# Mutational analysis of an antibody Fv against a PadR-family regulator

The target is a bacterial transcription regulator PadR N-terminal domain-containing protein.

Target sequence: MTQRHGFIGEFEQMVLLAVLQLGTAAYGPDISDELEQKANRRVSRGALYSSLDRLKHKGFLRWEIEGATSERGGHPKRRFEVTPAGLKALRAAHQALANLTAGLEEVLG

Starting Fv: VH: EVQLVESGGGLVQPGGSLRLSCAASGFDLLDYYIHWVRQAPGKGLEWVAYIFALINKTSYADSVKGRFTISADTSKNTAYLQMNSLRAEDTAVYYCARSGVSPKSGMDYWGQGTLVTVSS VL: DIQMTQSPSSLSASVGDRVTITCRASQSISNFLAWYQQKPGKAPKLLIYSASKLQSGVPSRFSGSRSGTDFTLTISSLQPEDFATYYCQQSKGKDDRLTFGQGTKVEIK

Here is the predicted structure of the unmutated complex.
């Protein structure tokens, strides 16, 4: 039986990349802004958090709750991190794409 | 065995340029942040720059921004620090080091350093 | 940038002493703090990451703790090989920029 586990779609790759770019500032609103600014991808809050939850269940993301009293006296926030499994999956996807685009720089612009 | 080996240090006049290399072995450079950290004679450690080559993420200390450029050649598993407009205060031993992609990881492996001397 | 203030600048101690070194961050850095040991002519060695987690291969006499923006490295019983300079380092700065404390030299009494 052919396994389909470990697949990450285009949007999931973008989310993982945004989390990596943000580093210590990878909160939900910041991930949303990163996707819009860097990938020209507007996404509803619901769609974003749905994708974040799916990535966590696949083992590609995790989060920690940061207390409101230590930052600004607001509500607790989730700070997201890419897991080792998420990095491995993302790296495989990145390498596959790089292999397929080799020599196509002038066509792809 | 994980190793980082710096090279390219030497004596250079103020206003000159040097390029340092950090050759990595025993791990794939794409999976880690690579940092440059310098230490002036008799002084403490100063972080200089990092690169995370997989996503072309870079950052610089204010003291070097605009003068130094960090880069990587993933086919050679090597990071570089291009240092331009060198000043006497850039005189230091330059270390390269790696860290994991978790923001809380430390720099777990370091090279032995390469000396840069900026002097008339 | 986030300033890391180490104290003391130096201290003298005897083998078997309990030694504490403190770093204070100029703002909240959560647990994004590491401790390093450096001996003359050598590269630094990672001791503690995430404020309190012991690096593999580091003796259990080393420990780290956090109270707010104050971080402590403790050596429970100083050994001859522990005479060195110790640095803290934060990784919570903007764009994940890093800063080190100025160092604490631990000398033989």
């Amino acid at each position: 039986m052919t396994q389909r586990h470990g697949f990450i779609g285009e949007f999931e790759q973008m989310v993982l990349l945004a989390v990596l770019q943000l580093g210590t500032a990878a909160y939900g609103p910041d991930i949303s802004d990163e996707l819009e600014q860097k990938a020209n991808r507007r996404v509803s809050r619901g769609a974003l958090y749905s994708s974040l939850d799916r990535l966590k269940h696949k083992g590609f993301l995790r989060w920690e709750i940061e207390g409101a009293t230590s930052e600004r006296g607001g509500h607790p926030k989730r700070r997201f991190e890419v897991t080792p499994a998420g990095l491995k999956a993302l790296r495989a996807a990145h390498q596959a794409l790089a292999n397929l685009t080799a020599g196509l720089e002038e066509v792809l612009g | 065995e994980v190793q980082l080996v710096e090279s390219g240090g030497g004596l250079v006049q103020p206003g000159g340029s040097l390029r340092l290399s950090c050759a990595a072995s025993g791990f794939d450079l794409l999976d880690y942040y690579i940092h440059w950290v310098r230490q002036a004679p008799g002084k403490g450690l100063e972080w200089v720059a990092y690169i995370f080559a997989l996503i072309n993420k870079t950052s610089y200390a204010d003291s070097v921004k605009g003068r130094f450029t960090i880069s990587a050649d993933t086919s050679k598993n090597t990071a570089y620090l291009q240092m331009n407009s060198l000043r006497a205060e850039d005189t230091a031993v330059y270390y390269c080091a790696r860290s994991g992609v978790s923001p809380k990881s430390g720099m777990d492996y370091w090279g032995q350093g390469t000396l840069v001397t900026v002097s008339s | 940038d986030i300033q890391m203030t180490q104290s003391p600048s130096s201290l003298s101690a005897s083998v078997g002493d309990r030694v504490t070194i403190t770093c204070r961050a100029s703002q909240s850095i959560s647990n994004f703090l590491a401790w390093y040991q450096q001996k003359p002519g050598k590269a630094p060695k990672l001791l503690i990451y995430s404020a309190s987690k012991l690096q593999s291969g580091v003796p259990s006499r080393f420990s780290g703790s956090r109270s707010g923006t104050d971080f402590t490295l403790t050596i429970s019983s100083l050994q001859p090989e522990d005479f060195a300079t110790y640095y803290c380092q934060q990784s919570k700065g903007k764009d994940d920029r890093l800063t080190f404390g100025q160092g604490t030299k631990v000398e033989i009494k």

All structures and binding changes described here are computed predictions, not measurements.

## The R79 patch and the surface around L87

The first variant carries L:F32->E (H: and L: mark the binder's heavy and light chains, target residues have no prefix, and each chain is numbered sequentially). The original CDR-L1 phenylalanine rests against T24 and R79. The variant is predicted to engage the target less tightly than its parent, the starting Fv. The glutamate forms a salt bridge with R79 but lies near E66 and E81, so repulsion and lost packing probably outweigh the new pairing.

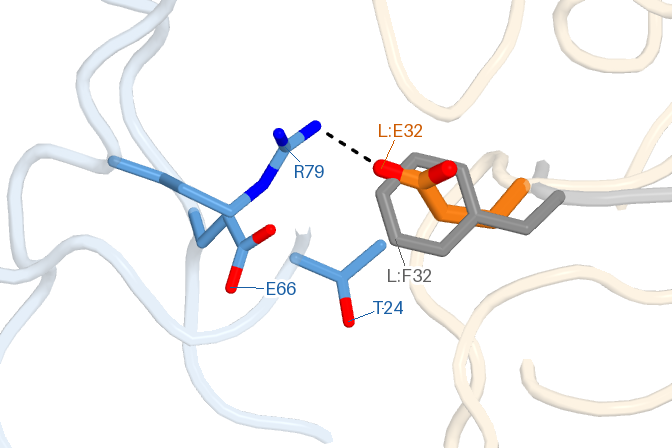
L:F32->E beside T24, E66 and R79, with the old side chain gray, the new one orange and target residues blue. These views use one predicted model apiece and draw its polar contacts as dashes; a bond that most other predictions lack is treated as absent in the text.

The next variant is H:L54->P + H:S102->G. The CDR-H2 leucine contacts L87 and R91, while the CDR-H3 serine only grazes R62 and E81. The prediction is a large reduction in binding. Proline scarcely reaches L87, glycine remains marginal at E81, and H:I55 loses its backbone hydrogen bond to Q21. Disruption of CDR-H2 is a plausible cause, although neither mutation is tested alone.

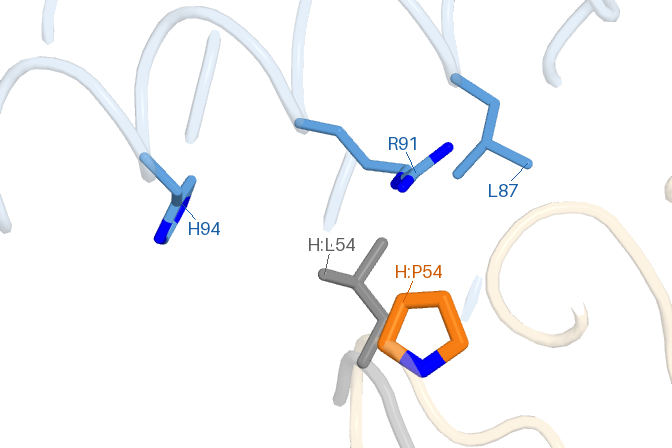
H:L54->P with L87, R91 and H94.

H:K104->Q replaces a CDR-H3 lysine that pairs with E64 and sits near the positively charged R79. Modelled binding holds about steady, and the parent is retained. Glutamine hydrogen-bonds to E64, so relief of the repulsion may offset the lost salt bridge.

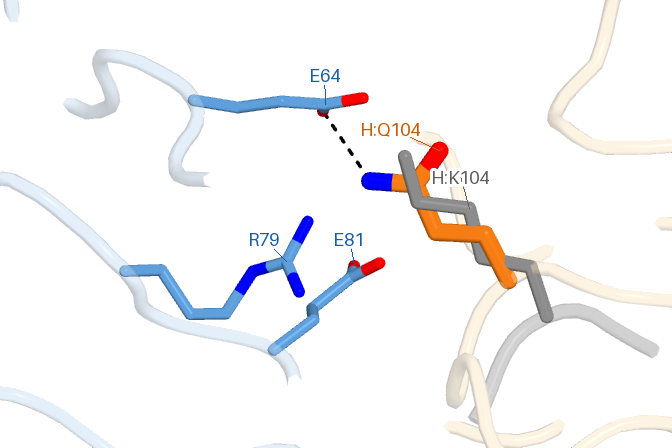
H:K104->Q with E64, R79 and E81.

H:V101->I enlarges a CDR-H3 valine that lies against L87. The binder bearing it is predicted to engage the target more tightly and becomes the parent. Isoleucine keeps the L87 contact and also reaches V82, suggesting that its extra carbon covers more of this hydrophobic surface.

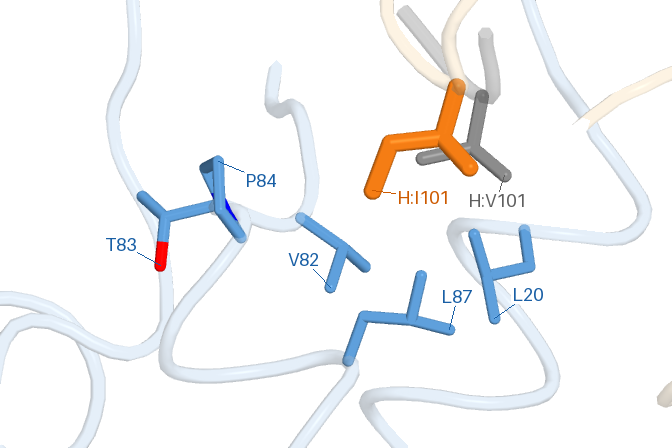
H:V101->I among L20, V82, T83, P84 and L87.

H:D31->R + L:S91->N alters both chains. The CDR-H1 aspartate touches L87 and forms a salt bridge with R91, whereas the CDR-L3 serine only brushes T24. The predicted result is much weaker binding. No reliable pose emerges, so the new contacts are unknown. Placing arginine opposite R91 could turn attraction into repulsion, but a contribution from the light-chain mutation cannot be excluded.

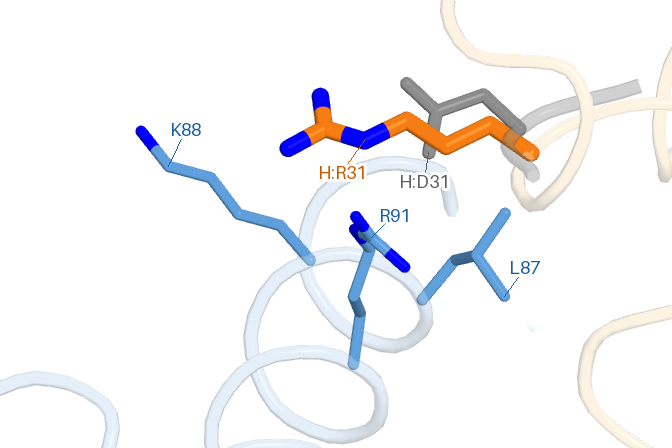
H:D31->R with L87, K88 and R91.

H:I101->D substitutes an acid for the isoleucine that contacts V82 and L87. Computed binding drops sharply, and the parent keeps its isoleucine. The variant cannot be placed on the target with confidence. A carboxylate is costly to strip of water, and these nonpolar side chains probably offer nothing in return.

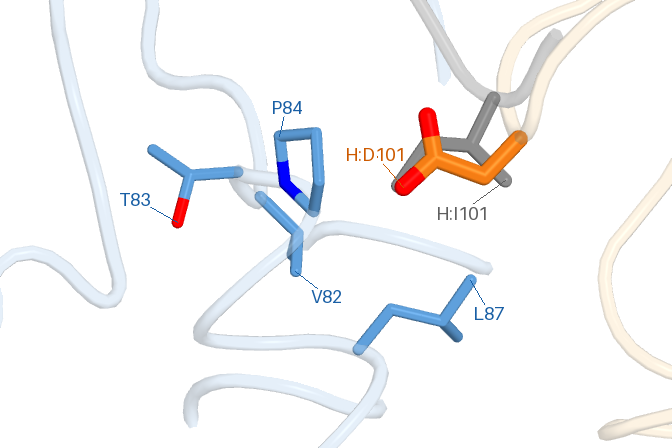
H:I101->D, overlaid on the parent's pose, with V82, T83, P84 and L87.

## Charged contacts at E64 and R91

H:K104->E reverses the charge of the lysine that bridges to E64 near R79. This binder is expected to engage the target about as tightly as the parent does, and it is not carried forward. Glutamate pairs with R79 but approaches E64 and E81, while L:K92 loses its packing against T24. Because the patch carries both charges, either sign at H:104 seems to meet attraction and repulsion together.

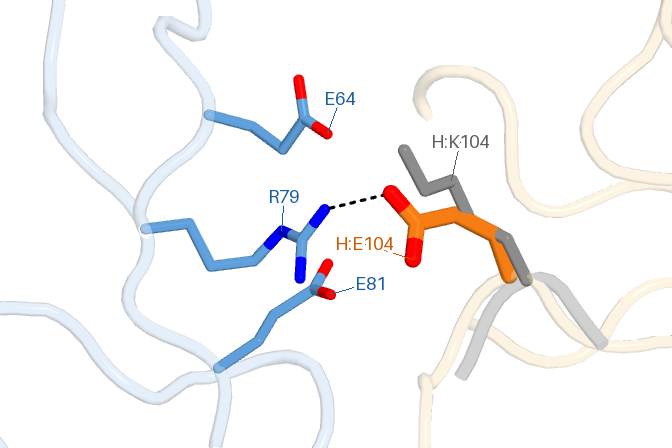
H:K104->E with E64, R79 and E81.

H:D28->L removes a CDR-H1 aspartate that forms a salt bridge with R91. The prediction is reduced binding. Leucine makes only glancing contact with R91, and although H:L54 now meets L87 and H:P103 meets G23, L:K92 no longer lies against T24. Loss of the charge pair is the simplest explanation.

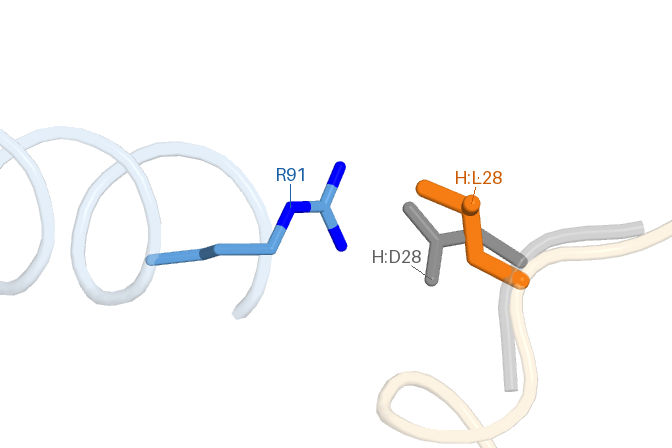
H:D28->L beside R91.

## CDR-H2 and the helix from L87 to H94

H:L30->F + H:L54->A changes two leucines, in CDR-H1 and CDR-H2, that both lean on R91 in the parent. Modelled binding falls steeply. Phenylalanine preserves the R91 contact and H:I101 gains T83 and P84, but alanine is left with only a faint touch on L87. The missing bulk at H:54 may be responsible, though the larger residue at H:30 could also carry a cost.

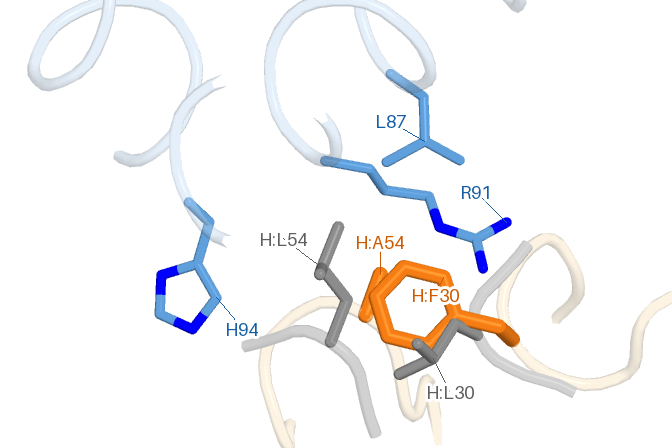
H:L30->F + H:L54->A with L87, R91 and H94.

H:L54->F changes only the CDR-H2 leucine that contacts R91. The resulting binder is predicted to engage the target more tightly and becomes the parent, now carrying H:I101 and H:F54. The ring lies along L87, L90, R91 and H94. Nearby, H:F52 gains contact with L87 as H:D31 loses it, and L:K92 gives up its packing against T24. A broad aromatic side chain appears to cover this helix face better than leucine does.

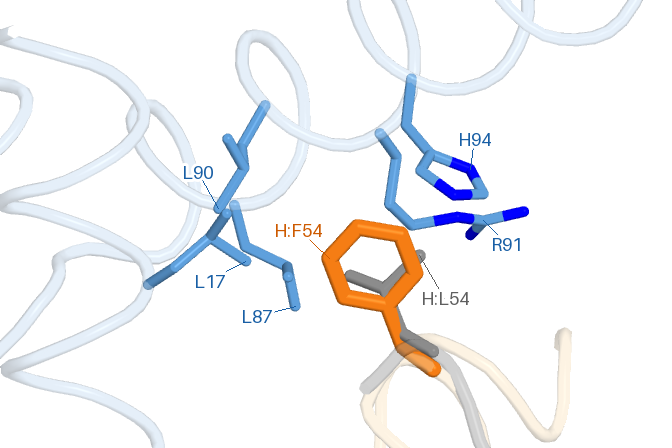
H:L54->F among L17, L87, L90, R91 and H94.

H:D28->Q + H:K104->D replaces the salt-bridge partners of R91 and E64, respectively. The predicted effect is weaker binding. Glutamine hardly reaches R91, the new aspartate sits near E81 without a compensating bridge, and H:F54 loses H94. The result agrees with the earlier cost of removing H:D28, but either mutation may contribute.

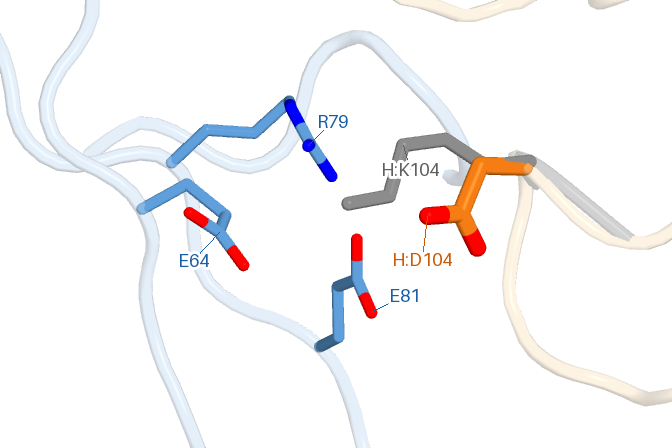
H:K104->D with E64, R79 and E81.

In H:F52->Y + H:S102->G, the outgoing CDR-H2 phenylalanine contacts L20 and L87, and the serine, in this parent, hydrogen-bonds to E81. Computed binding drops. Tyrosine retains L20 but not L87, and glycine makes no stable contact. Added packing by H:D31, H:F54 and L:K92 evidently does not compensate. The cost could come from a hydroxyl beside the leucines, the lost hydrogen bond, or a more flexible CDR-H3.

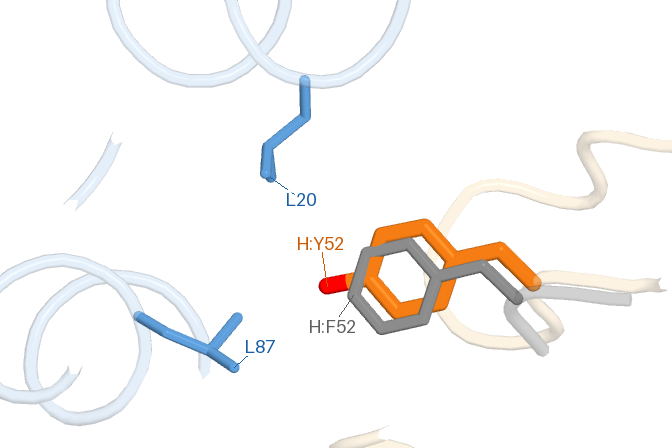
H:F52->Y with L20 and L87.

## The light chain and the T24 loop

H:L30->Y + L:F32->W enlarges a leucine that touches R91 and a phenylalanine that touches T24 and R79. The binder bearing both is predicted to engage the target far less tightly than the parent does. Each new ring keeps the same partners, so the direct contacts do not explain the loss. Elsewhere, H:F54 loses H94 and L:K92 loses its hydrogen bond to the T24 backbone, which may mean that the added bulk shifts the Fv.

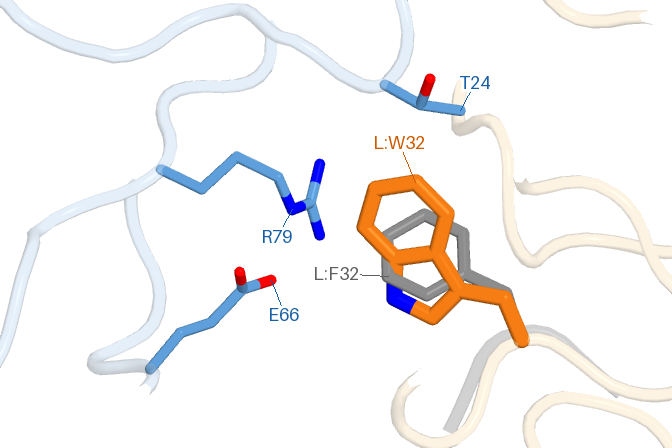
L:F32->W with T24, E66 and R79.

L:K92->L replaces a CDR-L3 lysine that hydrogen-bonds to Y27 and the T24 backbone. The prediction is essentially unchanged binding, and the parent stands. Leucine settles against T24, while H:K57 loses its packing against Q21. Nonpolar contact seems able to substitute for these hydrogen bonds.

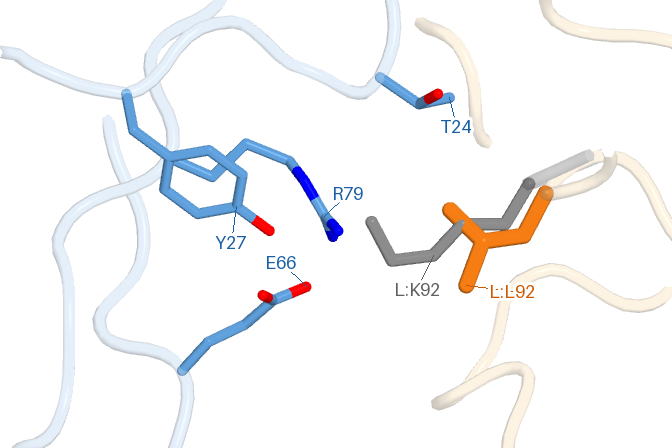
L:K92->L with T24, Y27, E66 and R79.

H:F54->I + L:G93->H changes the ring spanning L87, L90, R91 and H94, together with a CDR-L3 glycine that skims T24. Modelled binding drops sharply. Isoleucine holds only L87 and R91, histidine adds no substantial contact, and L:D96 loses its hydrogen bonds and packing with T24. Both reduced helix coverage and a disturbed CDR-L3 are plausible causes.

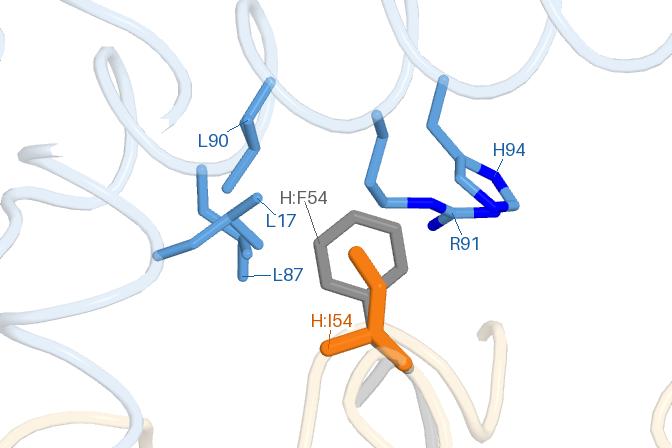
H:F54->I among L17, L87, L90, R91 and H94.

H:S99->K + L:F32->E replaces a CDR-H3 serine that has no stable target contact and the phenylalanine resting on T24 and R79. This binder is predicted to engage the target more tightly than the parent does, and both mutations are kept. The glutamate bridges to R79 and hydrogen-bonds to T24, remaining near E66 but without its earlier proximity to E81. H:P103 gains packing against R79 and H:K104 against E64, while L:K92 gains a hydrogen bond to T24 and L:D96 loses one.

H:K99 itself makes no lasting contact with the target. Since L:F32->E alone weakens predicted binding in the starting Fv, its effect may depend on an indirect influence of the lysine, on H:I101 and H:F54, or on both. The variants do not separate these possibilities.

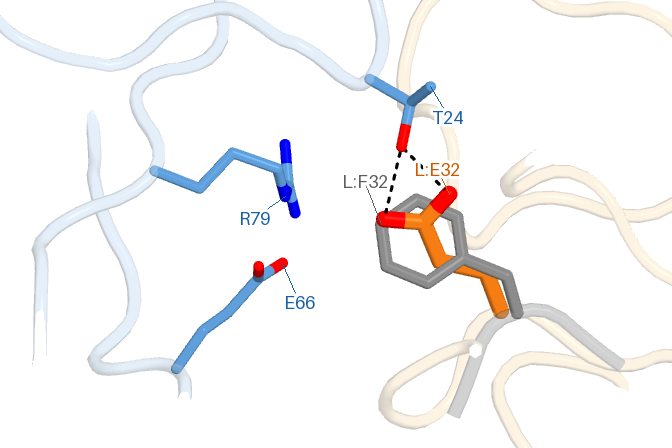
L:F32->E with T24, E66 and R79.

## The interface as a whole

The best design combines H:L54->F + H:S99->K + H:V101->I + L:F32->E. It is predicted to bind far better than the starting Fv, with a confidently modelled interface.

Final Fv: VH: EVQLVESGGGLVQPGGSLRLSCAASGFDLLDYYIHWVRQAPGKGLEWVAYIFAFINKTSYADSVKGRFTISADTSKNTAYLQMNSLRAEDTAVYYCARKGISPKSGMDYWGQGTLVTVSS VL: DIQMTQSPSSLSASVGDRVTITCRASQSISNELAWYQQKPGKAPKLLIYSASKLQSGVPSRFSGSRSGTDFTLTISSLQPEDFATYYCQQSKGKDDRLTFGQGTKVEIK

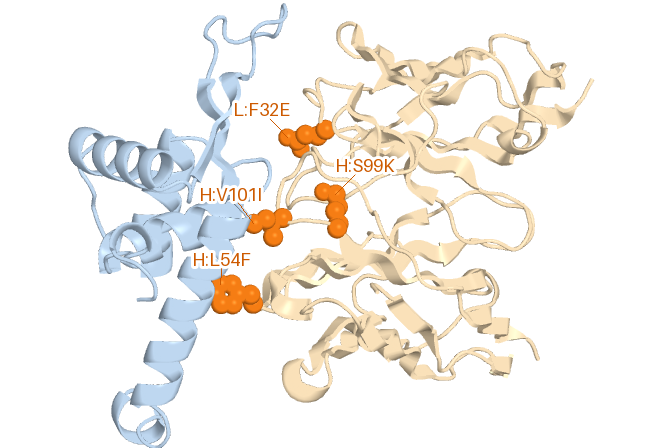
The final complex, with the target pale blue, the binder pale orange and side chains that differ from the start shown as orange spheres.

The predictions most clearly favor generous hydrophobic coverage around L87. Phenylalanine at H:54 spans the helix out to H94, and isoleucine at H:101 reaches both V82 and L87; each improves predicted binding as a single mutation. H:F52 and H:I55 continue this surface over L20. Beside it, R91 is best matched by acidic partners at H:28 and probably H:31, with leucine retained at H:30.

Around T24 and R79, the predictions favor a polar network that depends on context. Glutamate at L:32 is supported only alongside H:K99, H:F54 and H:I101. Other positions here are more permissive, with H:104 accepting lysine, glutamine or glutamate and L:92 accepting lysine or leucine.

The predictions argue against an acid at H:101 and against removing the acids facing R91. On the weaker evidence of paired mutations, they also disfavor proline, alanine or isoleucine at H:54, aromatic residues at H:30, tyrosine at H:52, glycine at H:102 and tryptophan at L:32.